Client: My target is a bacterial stress-response A/B barrel domain-containing protein, and the site lies along a helix and the strand that follows it.

Target sequence: MLETGPVGKVRNACKRCKIGLEMLVHIVCWKYTPETTPAQREEHIARLRVLPNIIPNIVSFEVGADVLHLERSFDTGLVVKYPDRADLDLYTDHPEHQKVAALGKEIADKVVSVDFFV

Starting antibody Fv: VH: QVQLQQSGPRLVRPSQTLSLTCAISGDSVSSSSALWSWIRQSPSRGLEWLGRTYYGYPWKNDYAVSVKSRITVNPDTSRNQFTLQLNSVTPEDTALYYCARGSEDNDTFSYVRLDYWGQGTLVTVSS VL: QSALTQPASVSGSPGQSITISCTGTSSDKVDFDYVNWYQQHPDKAPKVLLYEVSKRPSGVSSRFSGSKSGNTASLTISGLQAEDQADYHCSSRLRKHQFVFGGGTKLTVL

The predicted pose of the binder on its target:
């Protein structure tokens, strides 16, 4: 059931959860190689930003470049929310996601992730 | 269980192209988690990584700097195999050639942990 | 010359422990988090012995252990046995798309 939020915003159609409002949060961070160019970084972020227009059942989708540049910082971060584990699996296995994921793997030295319920 | 079976000629004349084939059983050449490599071994240089092919949407190649102007590594999905071509060979290309499957625990194509190897093919380059 | 240097030979007696080193010429060219070790018996293909410095594949004896410090990785073989007589190769990456082997070490079991 779609619930109407505050004035001026309507959330995407959200599958009715069984009894709770529990959502699955998916966080990914990339650390690019020294050889990765600024253009390659921008292309990666741009292609990630297209995914919520193609892949259904995404509650929220945020991606951006790191701004602090600390020793512990990665270079690009992604935060996605899904209604449940099945929707995460659909995203993960989606052909268009796989193409963008392969680009990220090609230009990154490290990729880390965490997935948790809220 | 993954097995790699090599084939190809053992004698090649200088200036010609060395061509080898590696047939795969127990895995797919299109596996997104595998990196298909060629390595050679000689008494003077030991083990030398030459290059790889892998499916990273699309097919990708990485070649060792020492041979990148002469090497091609191609997949053949219809026959579940991959090939090595090394152009313009000289006697310095005489070596025992191996194909190998690489895998990684890090989802970045960064590793070459060569967990399965072919039987090896001794290729002699001479007149 | 390879970016990874190994001693040409090492020897030991049965029951002893031995160590084989793998040293980089510059730490900014070799990533020692990704050092692998291969064992190669005569007339056979190499076999992965350790990966990512110290991880053992299934079926590899716990007598084989690995470590790193600075720009050197080490393979230690404890309780040396006759069948350990072989060549040992280290490998790592120079950069994401470039990989290198050490020159190899011949282990003789006396």
């Amino acid at each position: 059931m779609l619930e109407t939020g505050p004035v001026g915003k309507v959330r995407n159609a959200c599958k009715r959860c069984k009894i709770g409002l529990e959502m699955l949060v998916h966080i990914v961070c990339w650390k690019y190689t020294p050889e990765t160019t600024p253009a390659q970084r921008e292309e990666h972020i741009a292609r990630l930003r297209v995914l919520p227009n193609i892949i259904p059942n995404i509650v929220s989708f945020e991606v951006g470049a790191d701004v602090l540049h600390l020793e512990r910082s990665f270079d690009t971060g992604l935060v996605v929310k899904y209604p449940d584990r099945a929707d995460l699996d659909l995203y993960t296995d989606h052909p268009e996601h796989q193409k963008v994921a392969a680009l990220g793997k090609e230009i990154a030295d490290k990729v880390v992730s965490v997935d948790f319920f809220v | 269980q993954v097995q790699l079976q090599q084939s190809g000629p053992r004698l090649v004349r200088p200036s010609q192209t060395l061509s080898l084939t590696c047939a795969i059983s127990g895995d797919s050449v299109s596996s997104s988690s595998a990196l298909w490599s060629w390595i050679r071994q000689s008494p003077s240089r030991g083990l030398e990584w030459l290059g790889r092919t892998y499916y990273g949407y699309p097919w990708k190649n990485d070649y060792a700097v020492s041979v990148k102007s002469r090497i091609t590594v191609n997949p053949d999905t219809s026959r579940n195999q991959f090939t090595l071509q090394l152009n313009s060979v000289t006697p310095e290309d005489t070596a025992l050639y191996y194909c190998a499957r690489g895998s990684e625990d890090n989802d970045t194509f960064s590793y070459v942990r060569l967990d399965y190897w072919g039987q090896g093919t001794l290729v002699t380059v001479s007149s | 010359q390879s970016a990874l240097t190994q001693p040409a030979s090492v020897s030991g007696s049965p029951g002893q422990s031995i160590t084989i080193s793998c040293t980089g010429t510059s730490s900014d060219k070799v990533d020692f988090d990704y050092v692998n070790w291969y064992q190669q018996h005569p007339d056979k293909a190499p076999k992965v012995l350790l990966y990512e410095v110290s991880k053992r594949p299934s079926g590899v004896s716990s007598r084989f252990s690995g470590s790193k410090s600075g720009n050197t990785a080490s393979l230690t073989i404890s309780g040396l046995q006759a069948e350990d007589q072989a060549d040992y190769h280290c490998s790592s990456r120079l950069r994401k798309h470039q990989f290198v082997f050490g020159g190899g070490t011949k282990l003789t079991v006396l």

How do they meet?

Consultant: I mark antibody residues H: (heavy) or L: (light), leave target residues unprefixed, and number each chain sequentially. H:Tyr54 and H:Tyr57 hydrogen-bond to the helix, H:Asp107 pairs with Lys105, and L:Arg93 pairs with Asp109. All structures and outcomes here are computed, with no experimental confirmation.

Client: In the first round, does H:Tyr57Ser bind more tightly than the start?

Consultant: No, predicted binding is weaker. This CDR-H2 tyrosine hydrogen-bonds to Gln98 and lies against Lys99 and Ala102. Serine gives no reliable pose and is probably too short to cover that surface.

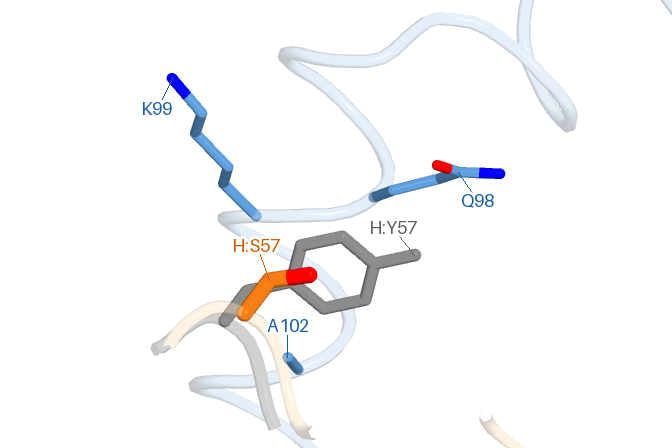
H:Tyr57Ser overlaid on the earlier pose near Gln98, Lys99 and Ala102, with the old side chain gray, the new orange and target residues blue. Here and below, any dashes link polar atoms that lie close in one sampled model; only those that persist from model to model count as bonds in the text.

Client: Does L:Arg95Trp bring about stronger binding?

Consultant: No, modelled binding weakens greatly. The CDR-L3 arginine only grazes Glu35, and the variant cannot be placed confidently. So faint a contact does not explain so large a loss.

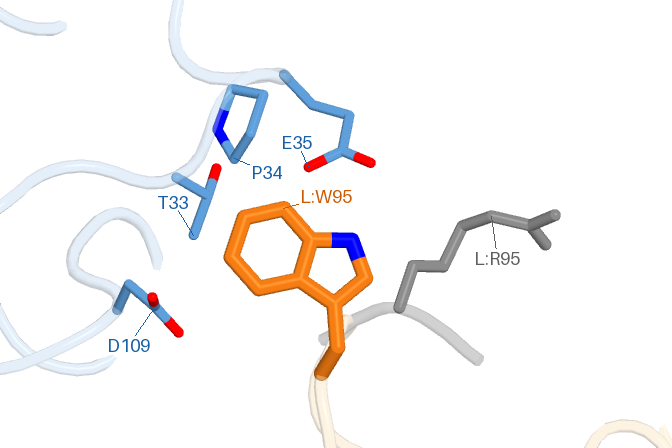
L:Arg95Trp beside Thr33, Pro34, Glu35 and Asp109.

Client: Does H:Asn106Phe weaken or strengthen the association?

Consultant: Neither, by prediction. This CDR-H3 asparagine has no steady contact, and phenylalanine merely brushes Val111, apparently adding little.

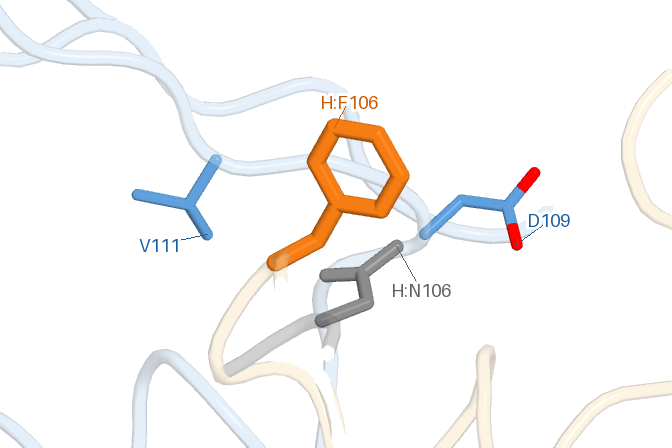
H:Asn106Phe near Asp109 and Val111.

Client: Is H:Thr108Asp + L:Arg95His expected to enhance or reduce affinity?

Consultant: It is expected to reduce it. H:Thr108 rests against Lys110 and Val111, and L:Arg95 skims Glu35; the variant's placement is uncertain. An acid near Asp109 may be unwelcome, but either mutation could be responsible.

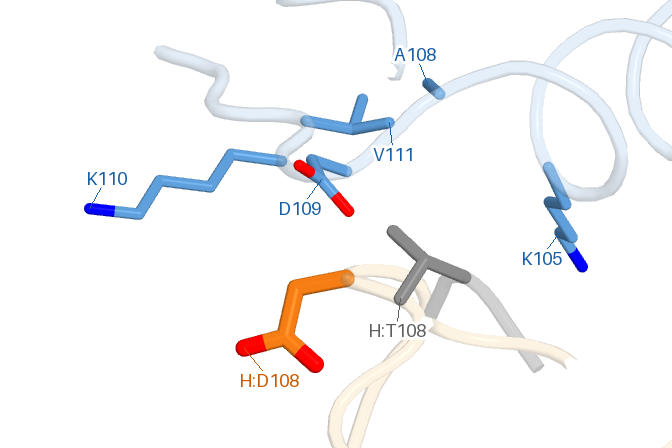
H:Thr108Asp overlaid on the earlier pose near Asp109, Lys110 and Val111.

Client: Does H:Thr108Phe + H:Phe109Gln bind more tightly?

Consultant: No, computed binding is weaker, with no dependable pose. The pair adds bulk beside the strand and removes the ring lying against Lys105, and either could spoil the fit.

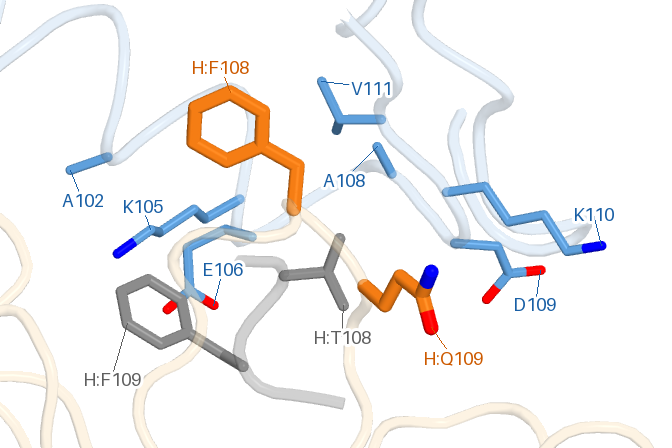
H:Thr108Phe + H:Phe109Gln near Lys105, Lys110 and Val111.

Client: Does H:Asp105Ile + H:Asp107Asn give stronger binding?

Consultant: Yes, far stronger binding is predicted, making this the running best. H:105 has no steady contact before or after. H:107 trades its Lys105 salt bridge for a hydrogen bond to the Val111 backbone. H:Asn106 now meets Lys110 and pairs backbone to backbone with Val111, while H:Glu104 settles against Lys105. Some contacts go, including the bridge from L:Arg93 to Asp109. Shedding two negative charges may let CDR-H3 lie along the strand, though neither mutation can be credited alone.

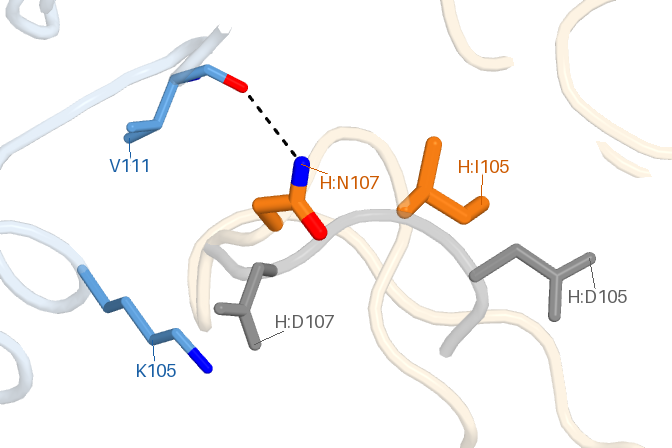
H:Asp105Ile + H:Asp107Asn with Lys105 and Val111.

Client: Does H:Asn106Asp + H:Thr108Ile weaken or strengthen that association?

Consultant: It weakens it greatly in the model. H:106 loses Lys110 and Val111. Isoleucine keeps only Asp109, where threonine also touches Ala108 and Lys110, and H:Asn107 loses its backbone bond. The loop seems to peel off the strand.

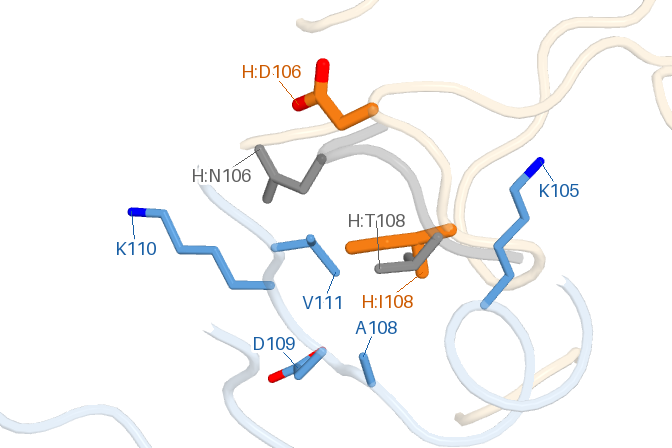
H:Asn106Asp + H:Thr108Ile near Ala108, Asp109, Lys110 and Val111.

Client: Should H:Asn106Tyr + L:Arg93Asn raise or lower affinity?

Consultant: A large drop is expected. Tyrosine preserves the contacts with Lys110 and Val111, but L:93, in CDR-L3, loses the salt bridge it makes to Glu35 in the running best. Hydrogen bonds from L:Lys96 to Glu35 and H:Asn107 to Val111 also vanish, and new ones to the helix apparently cannot compensate.

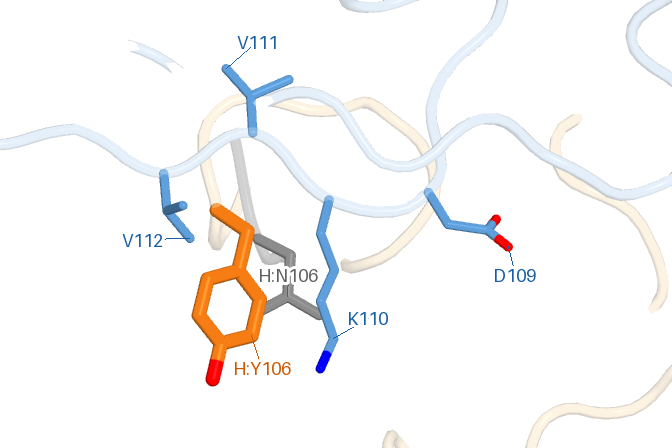
H:Asn106Tyr beside Asp109, Lys110, Val111 and Val112.

Client: Does H:Asn106Thr bind more tightly than the running best?

Consultant: Yes, it is predicted to, and it carries forward. Threonine retains the Lys110 and Val111 contacts and adds a hydrogen bond to the Asp109 backbone. Its short, hydroxyl-bearing side chain seems suited to the strand's edge. Elsewhere, L:Arg93 regains Asp109, while H:Tyr54 loses its packing against Glu106.

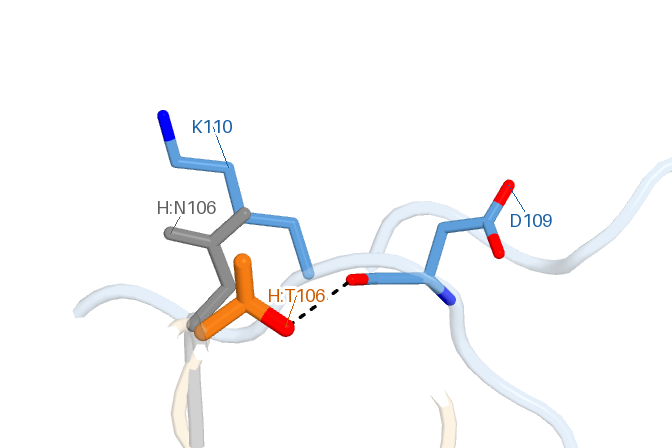
H:Asn106Thr beside Asp109 and Lys110.

Client: Does H:Thr106Ile + L:Tyr34Asp produce stronger binding?

Consultant: No, modelled binding weakens sharply, leaving no trustworthy pose. Isoleucine lacks the hydroxyl that probably bonds to Asp109, while the CDR-L1 tyrosine only grazes Lys110. The two effects cannot be separated.

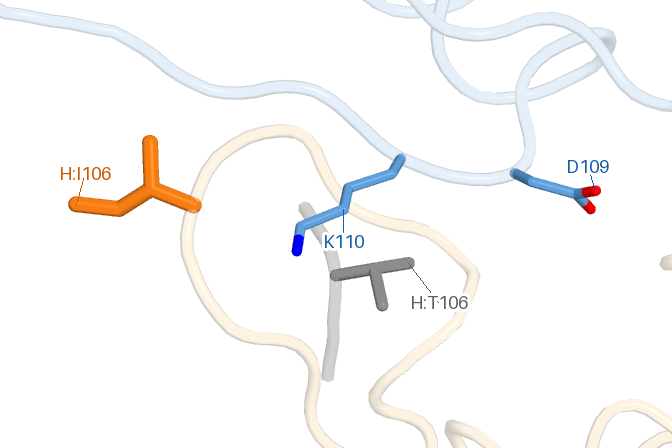
H:Thr106Ile overlaid on the earlier pose near Asp109 and Lys110.

Client: Does H:Tyr111His loosen or tighten the association?

Consultant: It tightens it, by prediction, and joins the running best. The CDR-H3 tyrosine simply leans on Asp109; histidine keeps that contact and adds a hydrogen bond, although L:Arg93 loses its bridge there. The smaller ring plausibly places a donor better for this acidic residue.

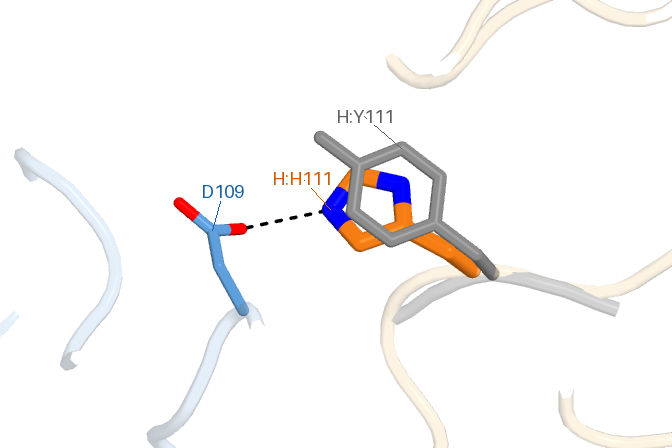
H:Tyr111His beside Asp109.

Client: Is H:Gly56Tyr likely to enhance or reduce affinity?

Consultant: A reduction is expected. The CDR-H2 glycine hardly reaches Ala102. Tyrosine spreads over Gln98, Ala101, Ala102 and Lys105, but H:Tyr57 loses Ala102. The new ring may displace its neighbour or strain a turn that suits glycine.

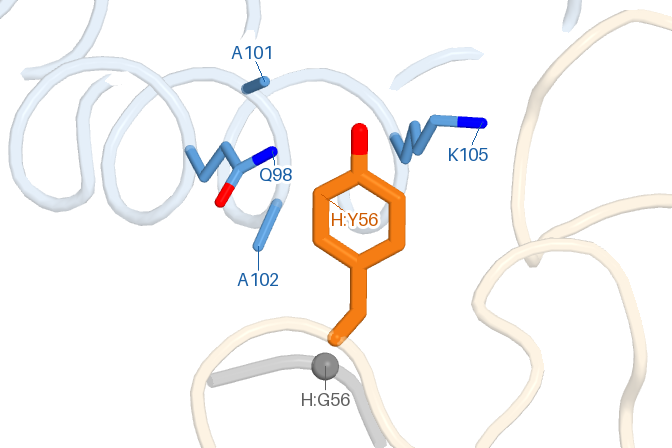
H:Gly56Tyr with Gln98, Ala101, Ala102 and Lys105.

Client: Does L:Arg95Lys bind more tightly?

Consultant: No, predicted binding is far weaker. In the running best, arginine lies against Glu35. Lysine makes no lasting contact, and L:His97 loses its packing against Glu106. Positive charge alone seems insufficient; arginine's reach and flat tip may matter.

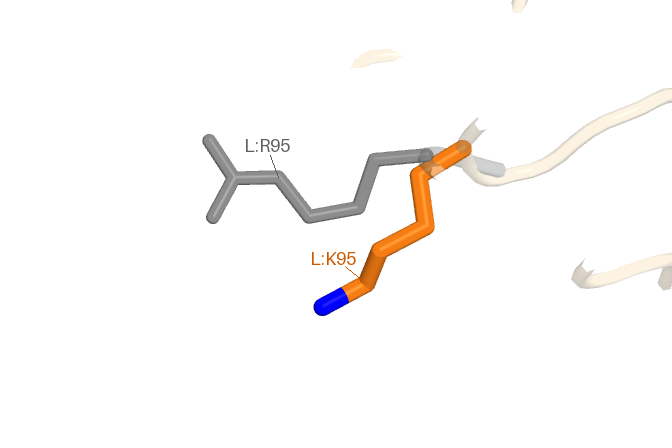
L:Arg95Lys, with the earlier binder overlaid on the new pose and no target residue near enough to draw.

Client: Does H:Tyr54His + H:Thr108Tyr bring about stronger binding?

Consultant: No, computed binding weakens greatly, and the pose is unresolved. H:Tyr54 hydrogen-bonds to Glu106, while H:Thr108 nestles among Lys105, Ala108 and Lys110 and bonds to the Asp109 backbone. Histidine may fall short, tyrosine may crowd that niche, or both.

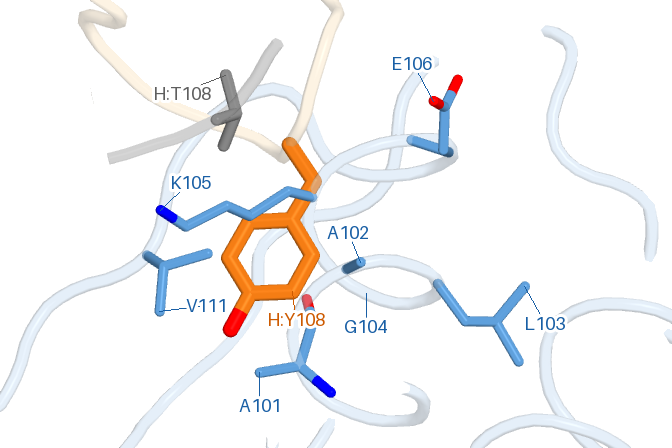
H:Thr108Tyr overlaid on the earlier pose near Ala102, Lys105, Glu106 and Val111.

Client: Does H:Asn107Val + L:Arg93His weaken or strengthen the association?

Consultant: It weakens it severely in the model, with no reliable placement. Valine's side chain cannot make asparagine's hydrogen bond to Val111, and the shorter, mostly neutral histidine is unlikely to keep arginine's salt bridge to Glu35. Either loss could matter.

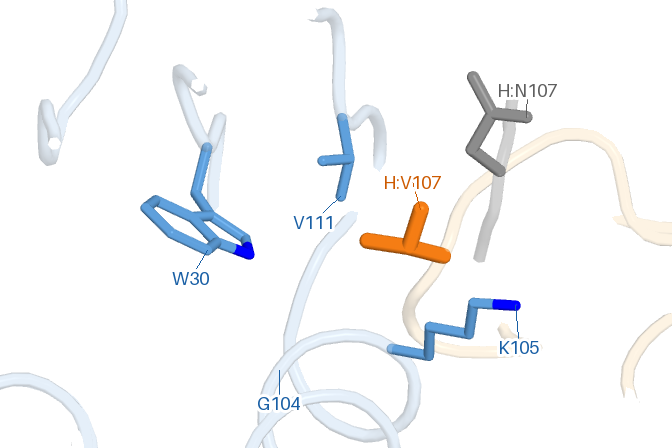
H:Asn107Val overlaid on the earlier pose near Trp30, Gly104, Lys105 and Val111.

Client: Is H:Tyr54Leu expected to enhance or reduce affinity?

Consultant: It is expected to reduce it greatly. The CDR-H2 tyrosine both touches and hydrogen-bonds to Glu106. Leucine yields no convincing pose, suggesting that the ring, its hydroxyl or both are needed.

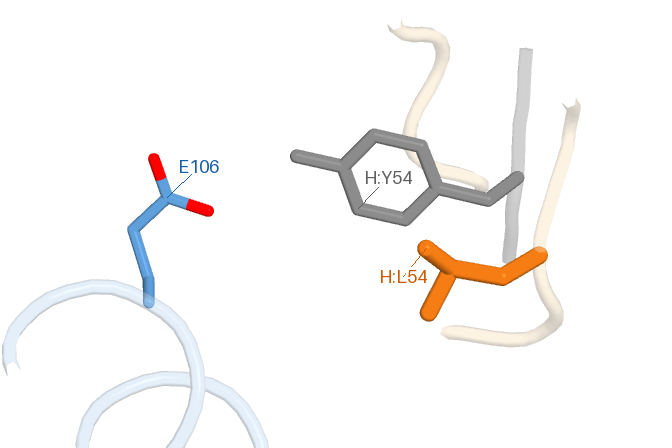
H:Tyr54Leu beside Glu106.

Client: Which design ranks highest overall?

Consultant: The one carrying H:Asp105Ile + H:Asn106Thr + H:Asp107Asn + H:Tyr111His. It has a confidently modelled interface and is predicted to bind far more tightly than the start.

Its sequence: VH: QVQLQQSGPRLVRPSQTLSLTCAISGDSVSSSSALWSWIRQSPSRGLEWLGRTYYGYPWKNDYAVSVKSRITVNPDTSRNQFTLQLNSVTPEDTALYYCARGSEITNTFSHVRLDYWGQGTLVTVSS VL: QSALTQPASVSGSPGQSITISCTGTSSDKVDFDYVNWYQQHPDKAPKVLLYEVSKRPSGVSSRFSGSKSGNTASLTISGLQAEDQADYHCSSRLRKHQFVFGGGTKLTVL

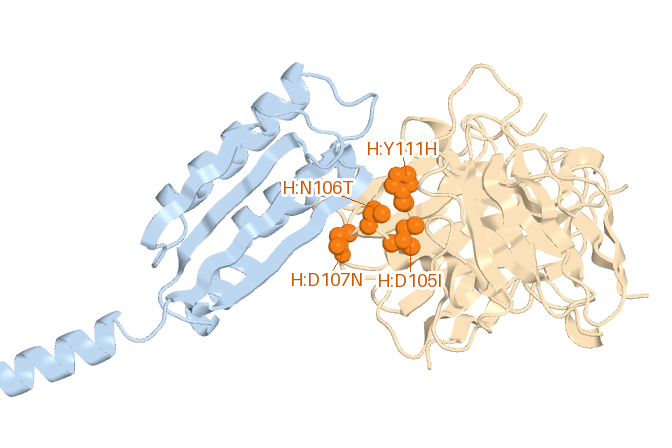
The whole complex, with the target pale blue, the binder pale orange and side chains that differ from the start as orange spheres.

Client: What does this target want from a binder?

Consultant: Along the strand from Asp109 to Val111, the predictions favor compact, polar CDR-H3 residues: H:Thr106, H:Asn107 and H:Thr108 bonding to its backbone, and H:His111 bonding to Asp109. On the helix they favor aromatic rings, with H:Tyr54 at Glu106, H:Tyr57 at Gln98 and H:Phe109 over Lys105. At Glu35 they favor arginine at L:93 and L:95. The evidence for H:107, H:108, H:109 and L:93 is less direct, since it comes from paired mutations.

They argue against shrinking either contacting CDR-H2 tyrosine, adding bulk at H:56, or replacing L:Arg95, even with lysine. More tentatively, they disfavor acids at H:106 through H:108 and large side chains at H:108.